The binder, an antibody Fv, covers a patch of helix, strand and loop on lactoylglutathione lyase from Bacteroides, where hydrophobic side chains sit among several positive charges.

Target sequence: MLENARFHHIGFAVNDIEKVKPEYVAGGYVVSETVIEPIQKVYVAYACREGFPTVELLQPLDETSPIVKILAKNGPTPYHICYAVDDIDEAMQELRARKFMPLAKPIPGHGLDDALMVFMFKKNVGLVQLAQIKE

Starting design: VH: EVQLVESGGGLVQPGGSLRLSCAASGFTLSDYTIHWVRQAPGKGLEWVAYIYEKVGVKSYADSVKGRFTISADTSKNTAYLQMNSLRAEDTAVYYCARFVFGGDEDDYFDYWGQGTLVTVSS VL: DIQMTQSPSSLSASVGDRVTITCRASQSINDNVAWYQQKPGKAPKLLIYSASSLASGVPSRFSGSRSGTDFTLTISSLQPEDFATYYCQQYFVLPFTFGQGTKVEIK

Modelled complex:
């Protein structure tokens, strides 16, 4: 499954990115400025540390954000892994063969320099995000 | 035992609003994706919107985006389609349908309601 | 969006004939195709899913196949109750899209 994919980040839903940033900074992470993803209806920031998985912090933009239910049910929580792939259509075909379903059509991710991205879901496995980022 | 029953169709003027209901029985609505598919008189089928309440996601066809809102009330086991700014081209029979996907089983629309007619006319 | 180009738009056939309806997808969609039968005034009824799997309770005279992006519904021996409109549908990615339909008329 996705033999040519590379790890990109762990998506972590939070209620308030600005309250969380200092804990990551104290942990040696460099945290990006918070930006808006209007299509996904979230604020995002990336926490990076050499040798550690990158963490994408996500906060709801408003009550229409798809992560509102995740936060209401679980509190702050990791909820997806994003893989970088060379060809998102080919990667989607591989995951569809494994019975993952895309939750929407691929859209550009502003926090990923407008790389195409899509969330794929499989019952009992959870959410996987694909981002088209060529090597 | 599994049933989907649409209601709320009727005659409405252009620019008006209407709310359709899809009452589910024999299964828990939030465990499935629930879709609206419409069929204009004498025409083919057009996918309109879906909701996956369990995961909290929704999606809309471009033709209705910004005008229609899909929602669900799990306590009533019912999905809704709020239709605003209606146009003559929205005239159709509206079906709700259950789609099973995201598991190890095969995907497909396994149950459809009987449909409710929406007529948008002066 | 993925277009499903269905042909023919209509056909006339006799009871006992073999009927073939085709759909072409505008891109690769794996086996994520369903076929539906719709009679006037009724909701669509699932015939085939996953391109070739027969839905429960559907007569064995119906079959589906795939060759690349070309999908086929075959009725091996047409019966009077098969007078209907048939639709293919892709469910590979949203928005789900349907072929324009094939009306099968019995001579």
């Amino acid at each position: 499954m996705l033999e040519n994919a590379r790890f990109h980040h762990i998506g972590f839903a939070v209620n308030d990115i600005e309250k969380v940033k200092p804990e990551y900074v104290a942990g040696g992470y460099v945290v990006s400025e918070t930006v808006i993803e209007p299509i996904q209806k979230v604020y995002v920031a990336y926490a990076c540390r050499e040798g550690f998985p990158t963490v994408e912090l996500l906060q709801p933009l408003d009550e229409t954000s798809p992560i509102v239910k995740i936060l209401a049910k679980n509190g702050p929580t990791p909820y997806h892994i994003c893989y970088a792939v060379d060809d998102i259509d080919e990667a989607m075909q591989e995951l569809r063969a494994r019975k993952f379903m895309p939750l929407a059509k691929p859209i550009p991710g502003h926090g990923l320099d407008d790389a195409l991205m899509v969330f794929m879901f499989k019952k009992n496995v959870g959410l996987v995000q694909l981002a088209q980022i060529k090597e | 035992e599994v049933q989907l029953v649409e209601s709320g169709g009727g005659l409405v003027q252009p620019g008006g609003s209407l709310r359709l209901s899809c009452a589910a029985s024999g299964f828990t609505l939030s465990d499935y994706t629930i879709h609206w598919v419409r069929q204009a008189p004498g025409k083919g089928l057009e996918w309109v919107a879906y909701i996956y309440e369990k995961v909290g996601v929704k999606s809309y066809a471009d033709s209705v985006k910004g005008r229609f809102t899909i929602s669900a009330d799990t306590s009533k086991n019912t999905a809704y389609l709020q239709m605003n700014s209606l146009r003559a081209e929205d005239t159709a029979v509206y079906y709700c349908a259950r789609f099973v996907f995201g598991g190890d089983e095969d995907d497909y629309f396994d149950y459809w309601g009987q449909g409710t007619l929406v007529t948008v006319s002066s | 969006d993925i277009q499903m180009t269905q042909s023919p738009s209509s056909l006339s056939a006799s009871v006992g004939d073999r009927v073939t309806i085709t759909c072409r997808a505008s891109q690769s969609i794996n086996d994520n195709v369903a076929w539906y039968q719709q009679k006037p005034g009724k909701a669509p009824k699932l015939l085939i899913y996953s391109a070739s799997s027969l839905a429960s309770g559907v007569p064995s005279r119906f079959s589906g196949s795939r060759s690349g992006t070309d999908f086929t519904l075959t009725i091996s021996s047409l019966q009077p109750e098969d007078f209907a409109t048939y639709y293919c549908q892709q469910y590979f990615v949203l928005p789900f899209t349907f072929g324009q339909g094939t009306k099968v008329e019995i001579k």

All structures and binding outcomes here are computed, not measured. Numbering is sequential along each chain. Binder residues carry a VH or VL label, and unlabelled residues belong to the target.

## Variant 1: VH V55L

VH Val55, in CDR-H2, packs against Phe121. Is V55L a neutral change for binding?

Prediction: No, it's beneficial, and becomes the running best.

Leucine keeps the same partner. Its extra reach probably lets it sit more snugly against the aromatic ring.

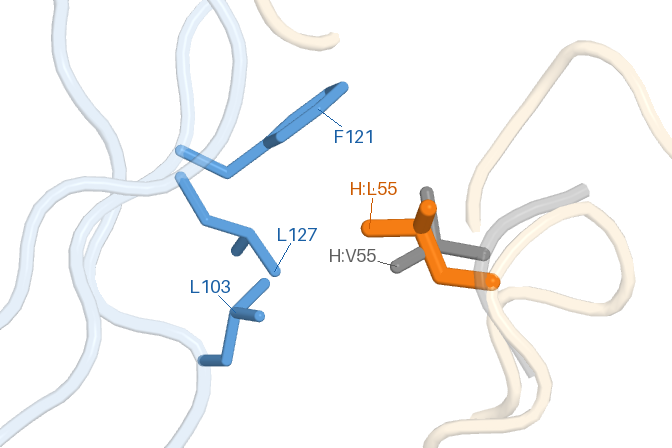
VH V55L near Leu103, Phe121 and Leu127, with the old side chain gray, the new one orange and target residues blue. Here and below, any dashes link polar atoms that lie close in one sampled model; the text follows the consensus of the predictions, so the two can differ.

## Variant 2: VH T33S and D107M

VH Thr33, in CDR-H1, has no steady target contact, while VH Asp107, in CDR-H3, forms a salt bridge with Arg96. Does this variant enhance binding?

Prediction: Yes, it does, and both changes carry forward.

VH Ser33 makes no steady contact either. VH Met107 gives up the bridge to lie against Lys99 and Met101, and VH Asp104 gains a backbone hydrogen bond to Lys99. Nonpolar packing may be worth more here than the charge pair, though neither change is tested alone.

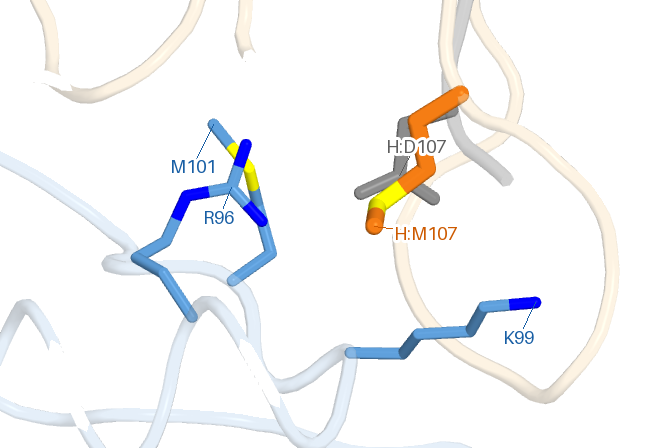
VH D107M with Arg96, Lys99 and Met101.

## Variant 3: VH G102P

VH Gly102, in CDR-H3, only grazes Lys99, Met101, Phe121 and Lys123. Suppose G102P is introduced. What happens to binding?

Prediction: It probably weakens, so glycine stays.

Proline packs on Met101 and Phe121 and makes a backbone hydrogen bond with Lys123. However, VL Asn30 loses its packing on Gln93, and VL Phe92 on Met92. A stiffer loop may shift how the whole Fv sits.

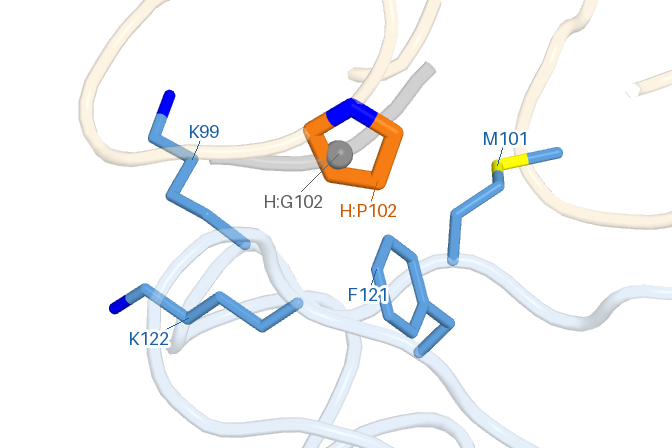
VH G102P with Lys99, Met101, Phe121 and Lys122.

## Variant 4: VH L55Y and E105R

VH Leu55 now rests on both Leu103 and Phe121, while VH Glu105, in CDR-H3, brushes Lys99. What happens to binding in this variant?

Prediction: It likely drops sharply, and neither change is kept.

VH Tyr55 packs only on Phe121, and VH Arg105 finds no steady partner. VH Tyr50 gains packing on Leu103, but the VH Asp104 bond to Lys99 and the VL Asn30 packing on Gln93 disappear. Tyrosine may be too bulky, and arginine may be unwelcome near so many lysines.

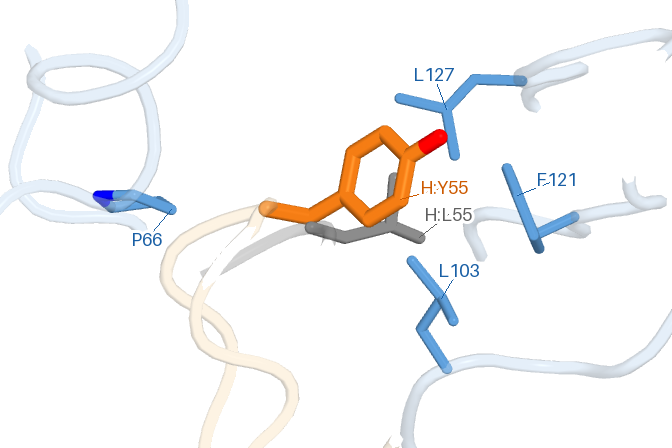
VH L55Y with Pro66, Leu103, Phe121 and Leu127.

## Variant 5: VH L55R and E105S

The same positions change: VH Leu55 on Leu103 and Phe121, and VH Glu105 at the edge of Lys99. What's the binding verdict?

Prediction: Unfavorable, with much weaker binding. The running best stands.

VH Arg55 keeps only Phe121, VH Ser105 hardly meets Lys99, and VH Asp104 again loses its hydrogen bond. Placing a charge on a hydrophobic patch is a plausible cost, although the serine could contribute.

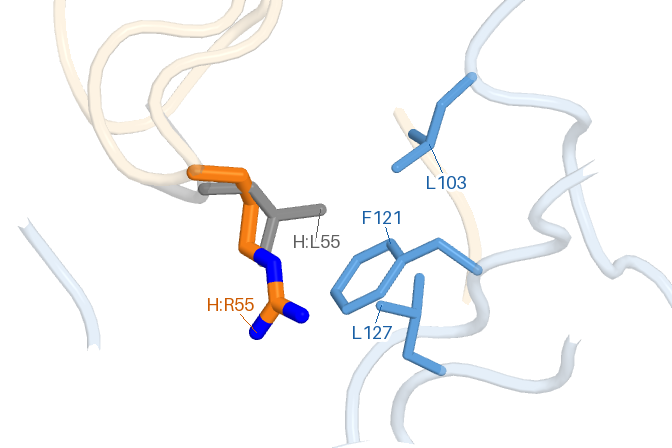
VH L55R with Leu103, Phe121 and Leu127.

## Variant 6: VH V57I

VH Val57, in CDR-H2, leans on Leu103. Can V57I out-bind the running best?

Prediction: No, it falls short, and valine stays.

Isoleucine still touches Leu103, but the VH Asp104 bond to Lys99 is lost. The extra carbon may nudge the interface, though the local contacts offer no clear explanation.

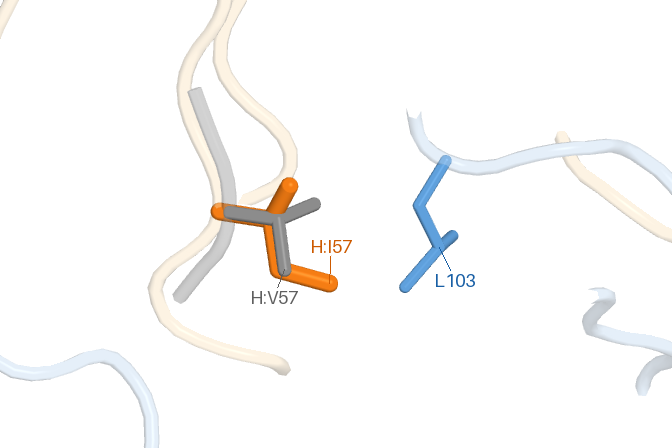
VH V57I beside Leu103.

## Variant 7: VH V100D and VL L94I

VH Val100, in CDR-H3, has no steady target contact, and VL Leu94, in CDR-L3, packs on Ala104. Is this pair of changes neutral?

Prediction: No, it's beneficial, and both join the running best.

VH Asp100 forms a salt bridge with Lys123, while VL Ile94 keeps Ala104 and adds a backbone hydrogen bond with Lys105. VH Asp31 gains a backbone hydrogen bond to Lys123, and VL Asn32 packs on Arg96. These gains apparently outweigh losing the VH Val57 contact with Leu103 and the VH Asp62 bridge to Lys105. Either change could be responsible.

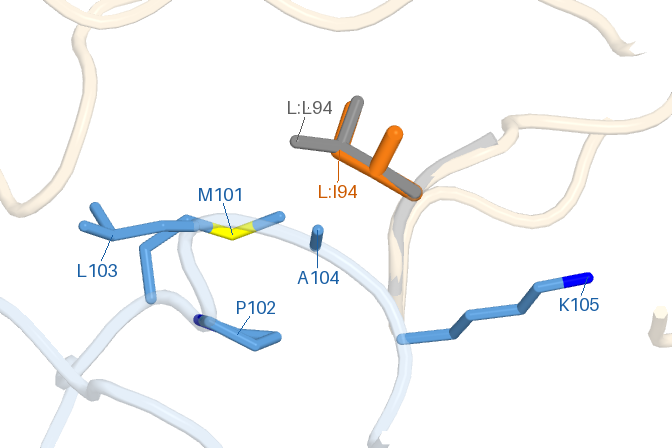
VL L94I with Met101, Pro102, Leu103, Ala104 and Lys105.

## Variant 8: VH F101Q and VL N32E

VH Phe101, in CDR-H3, spans Met101, Leu103 and Phe121. VL Asn32, in CDR-L1, rests against Arg96. Does this variant enhance binding?

Prediction: No, it reduces binding and is set aside.

VL Glu32 adds a salt bridge with Arg96, and VH Leu55 and VH Val57 regain Leu103, but VH Gln101 only skims the target. Losing the ring from the hydrophobic patch probably costs more than these contacts return.

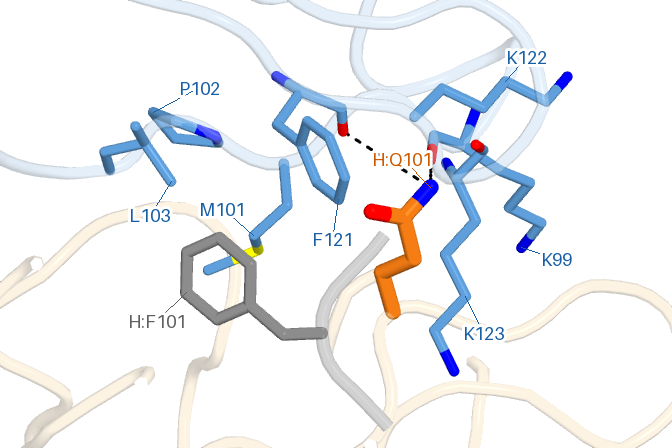
VH F101Q with Met101, Leu103, Phe121 and Lys123.

## Variant 9: VH E53M

VH Glu53, in CDR-H2, holds Lys69 through a salt bridge and a backbone hydrogen bond. Suppose E53M is introduced. How does binding respond?

Prediction: Probably with little change, so glutamate stays.

Methionine keeps the backbone bond and loses the bridge, suggesting that this charge pair contributes little.

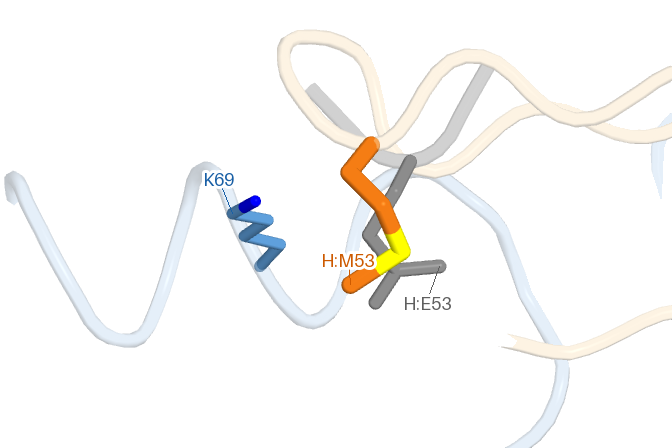
VH E53M beside Lys69.

## Variant 10: VH E105D

VH Glu105 still only brushes Lys99. What happens to binding with E105D?

Prediction: It likely stays put, as does the running best.

Aspartate has the same charge and the same marginal contact, so shortening the side chain presumably costs little.

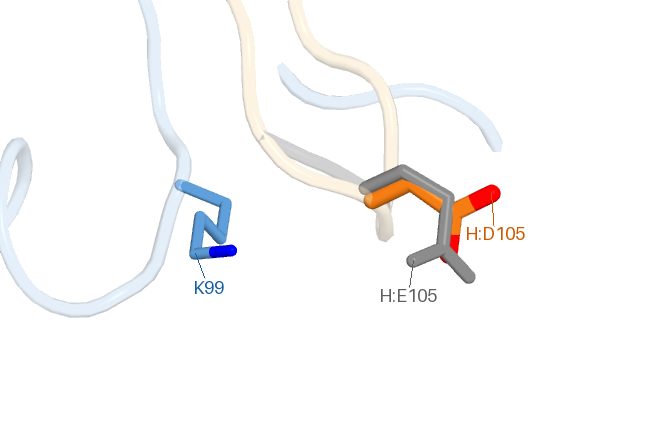
VH E105D beside Lys99.

## Variant 11: VH F101Y and D104E

VH Phe101 packs on Met101, Leu103 and Phe121, while VH Asp104, in CDR-H3, now just grazes Lys99, Lys122 and Asn124. What's the binding verdict?

Prediction: Indifferent, with no real change. Neither is adopted.

VH Tyr101 keeps Met101 and Leu103, trading Phe121 for a hydrogen bond to the Pro102 backbone. VH Glu104 bridges to Lys122, and VL Asn32 swaps packing on Arg96 for a hydrogen bond. Meanwhile, VL Asn30 loses its Gln93 packing and VL Ile94 its Lys105 bond. Gains and losses seem to cancel.

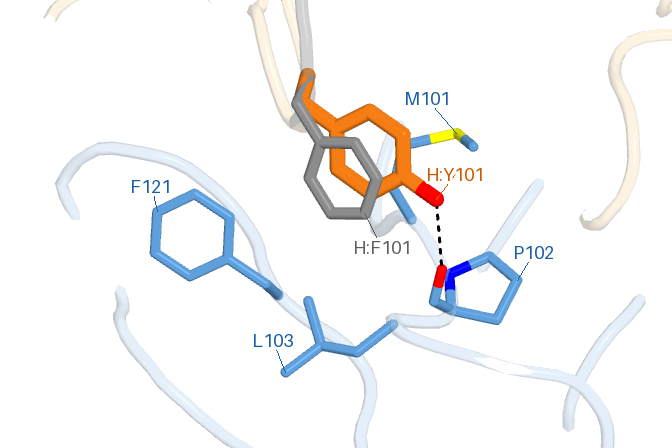
VH F101Y with Met101, Pro102, Leu103 and Phe121.

## Variant 12: VH E105W

VH Glu105 has just its faint contact with Lys99. Can E105W out-bind the running best?

Prediction: No, it ties, and glutamate remains.

Even tryptophan hardly reaches Lys99. This tolerance hints that VH position 55 drove the losses in variants 4 and 5, although arginine and serine at VH 105 are never tested alone.

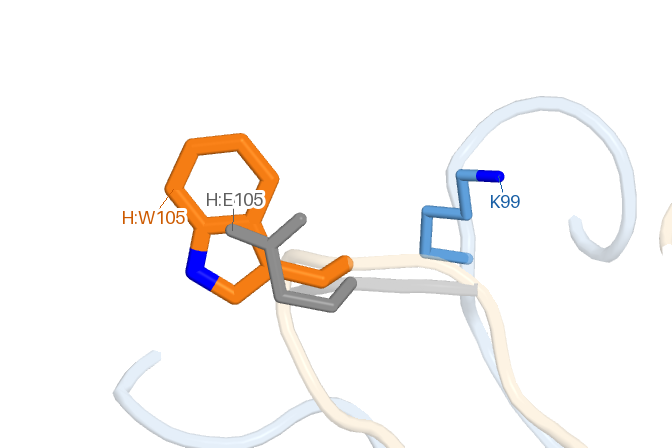
VH E105W beside Lys99.

## Variant 13: VH F101D and VL F92L

VH Phe101 covers Met101, Leu103 and Phe121. VL Phe92, in CDR-L3, packs on Met92, Gln93 and Arg96, with a backbone hydrogen bond to Arg96. Are these changes neutral?

Prediction: No, they're strongly detrimental, and both are dropped.

VH Asp101 retains only Met101, and VL Leu92 loses Met92. Neighbors in CDR-H2 pick up Met101 and Leu103, but VH Asp100 and VH Gly102 both let go of Lys123, and VH Glu53 loses its backbone bond to Lys69. Removing both rings, and putting a charge on the hydrophobic patch, probably unsettles the interface.

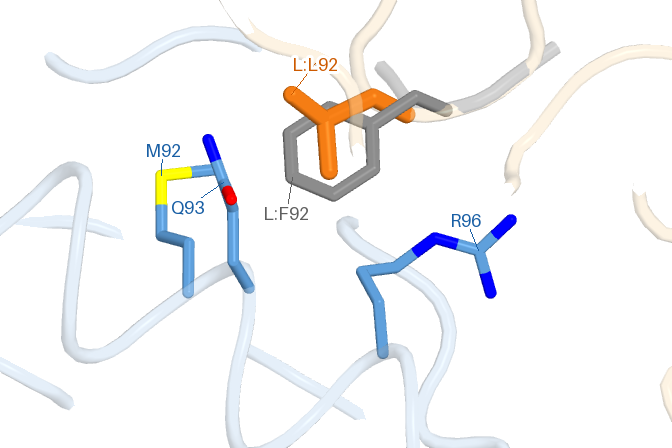
VL F92L with Met92, Gln93 and Arg96.

## Variant 14: VH D104S and VL S28E

VH Asp104 lightly touches Lys99, Lys122 and Asn124, and VL Ser28, in CDR-L1, grazes Gln93. Does this variant enhance binding?

Prediction: No, binding is essentially unaltered, and the running best stands.

VH Ser104 only brushes Lys99. VL Glu28 packs on Gln93, while VL Asn32 slips off Arg96, apparently an even trade.

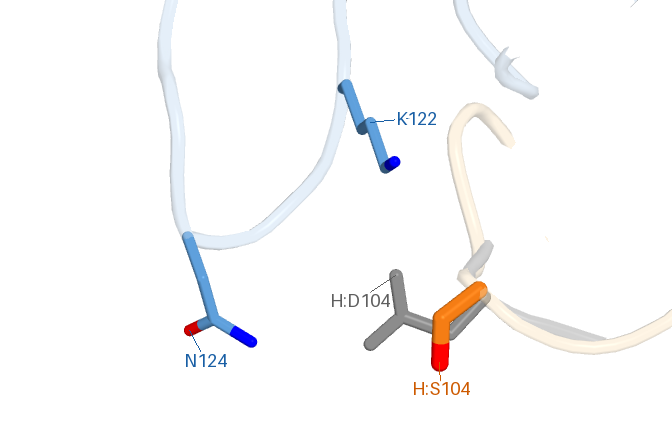
VH D104S with Lys122 and Asn124.

## What this target wants

The best design overall is variant 7, carrying VH T33S, V55L, V100D and D107M with VL L94I. It is predicted to bind far better than the start, with a confidently modelled interface.

Final design: VH: EVQLVESGGGLVQPGGSLRLSCAASGFTLSDYSIHWVRQAPGKGLEWVAYIYEKLGVKSYADSVKGRFTISADTSKNTAYLQMNSLRAEDTAVYYCARFDFGGDEDMYFDYWGQGTLVTVSS VL: DIQMTQSPSSLSASVGDRVTITCRASQSINDNVAWYQQKPGKAPKLLIYSASSLASGVPSRFSGSRSGTDFTLTISSLQPEDFATYYCQQYFVIPFTFGQGTKVEIK

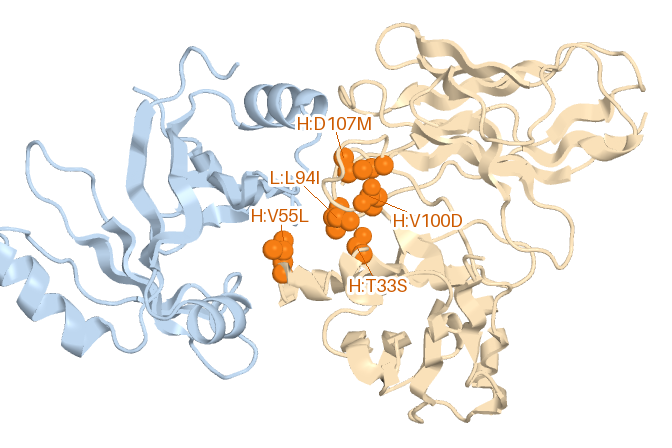
The final complex, with the target pale blue, the binder pale orange and side chains that differ from the start as orange spheres.

The predictions favor nonpolar cover for Met101, Leu103 and Phe121: an aromatic ring at VH 101, leucine at VH 55 and methionine at VH 107. On the helix, the best design keeps VL Phe92 against Met92, Gln93 and Arg96. The lysines offer polar anchors, with VH Asp100 bridging to Lys123 and the backbone of VL Ile94 bonding to Lys105, though these two changes are only tested together.

Salt bridges are not automatically valuable: the one from VH 53 looks dispensable, and VH 104 and 105 tolerate several substitutions. The predictions disfavor proline at VH 102 and isoleucine at VH 57, along with variants that put tyrosine or arginine at VH 55 or replace the VH 101 ring with glutamine or aspartate.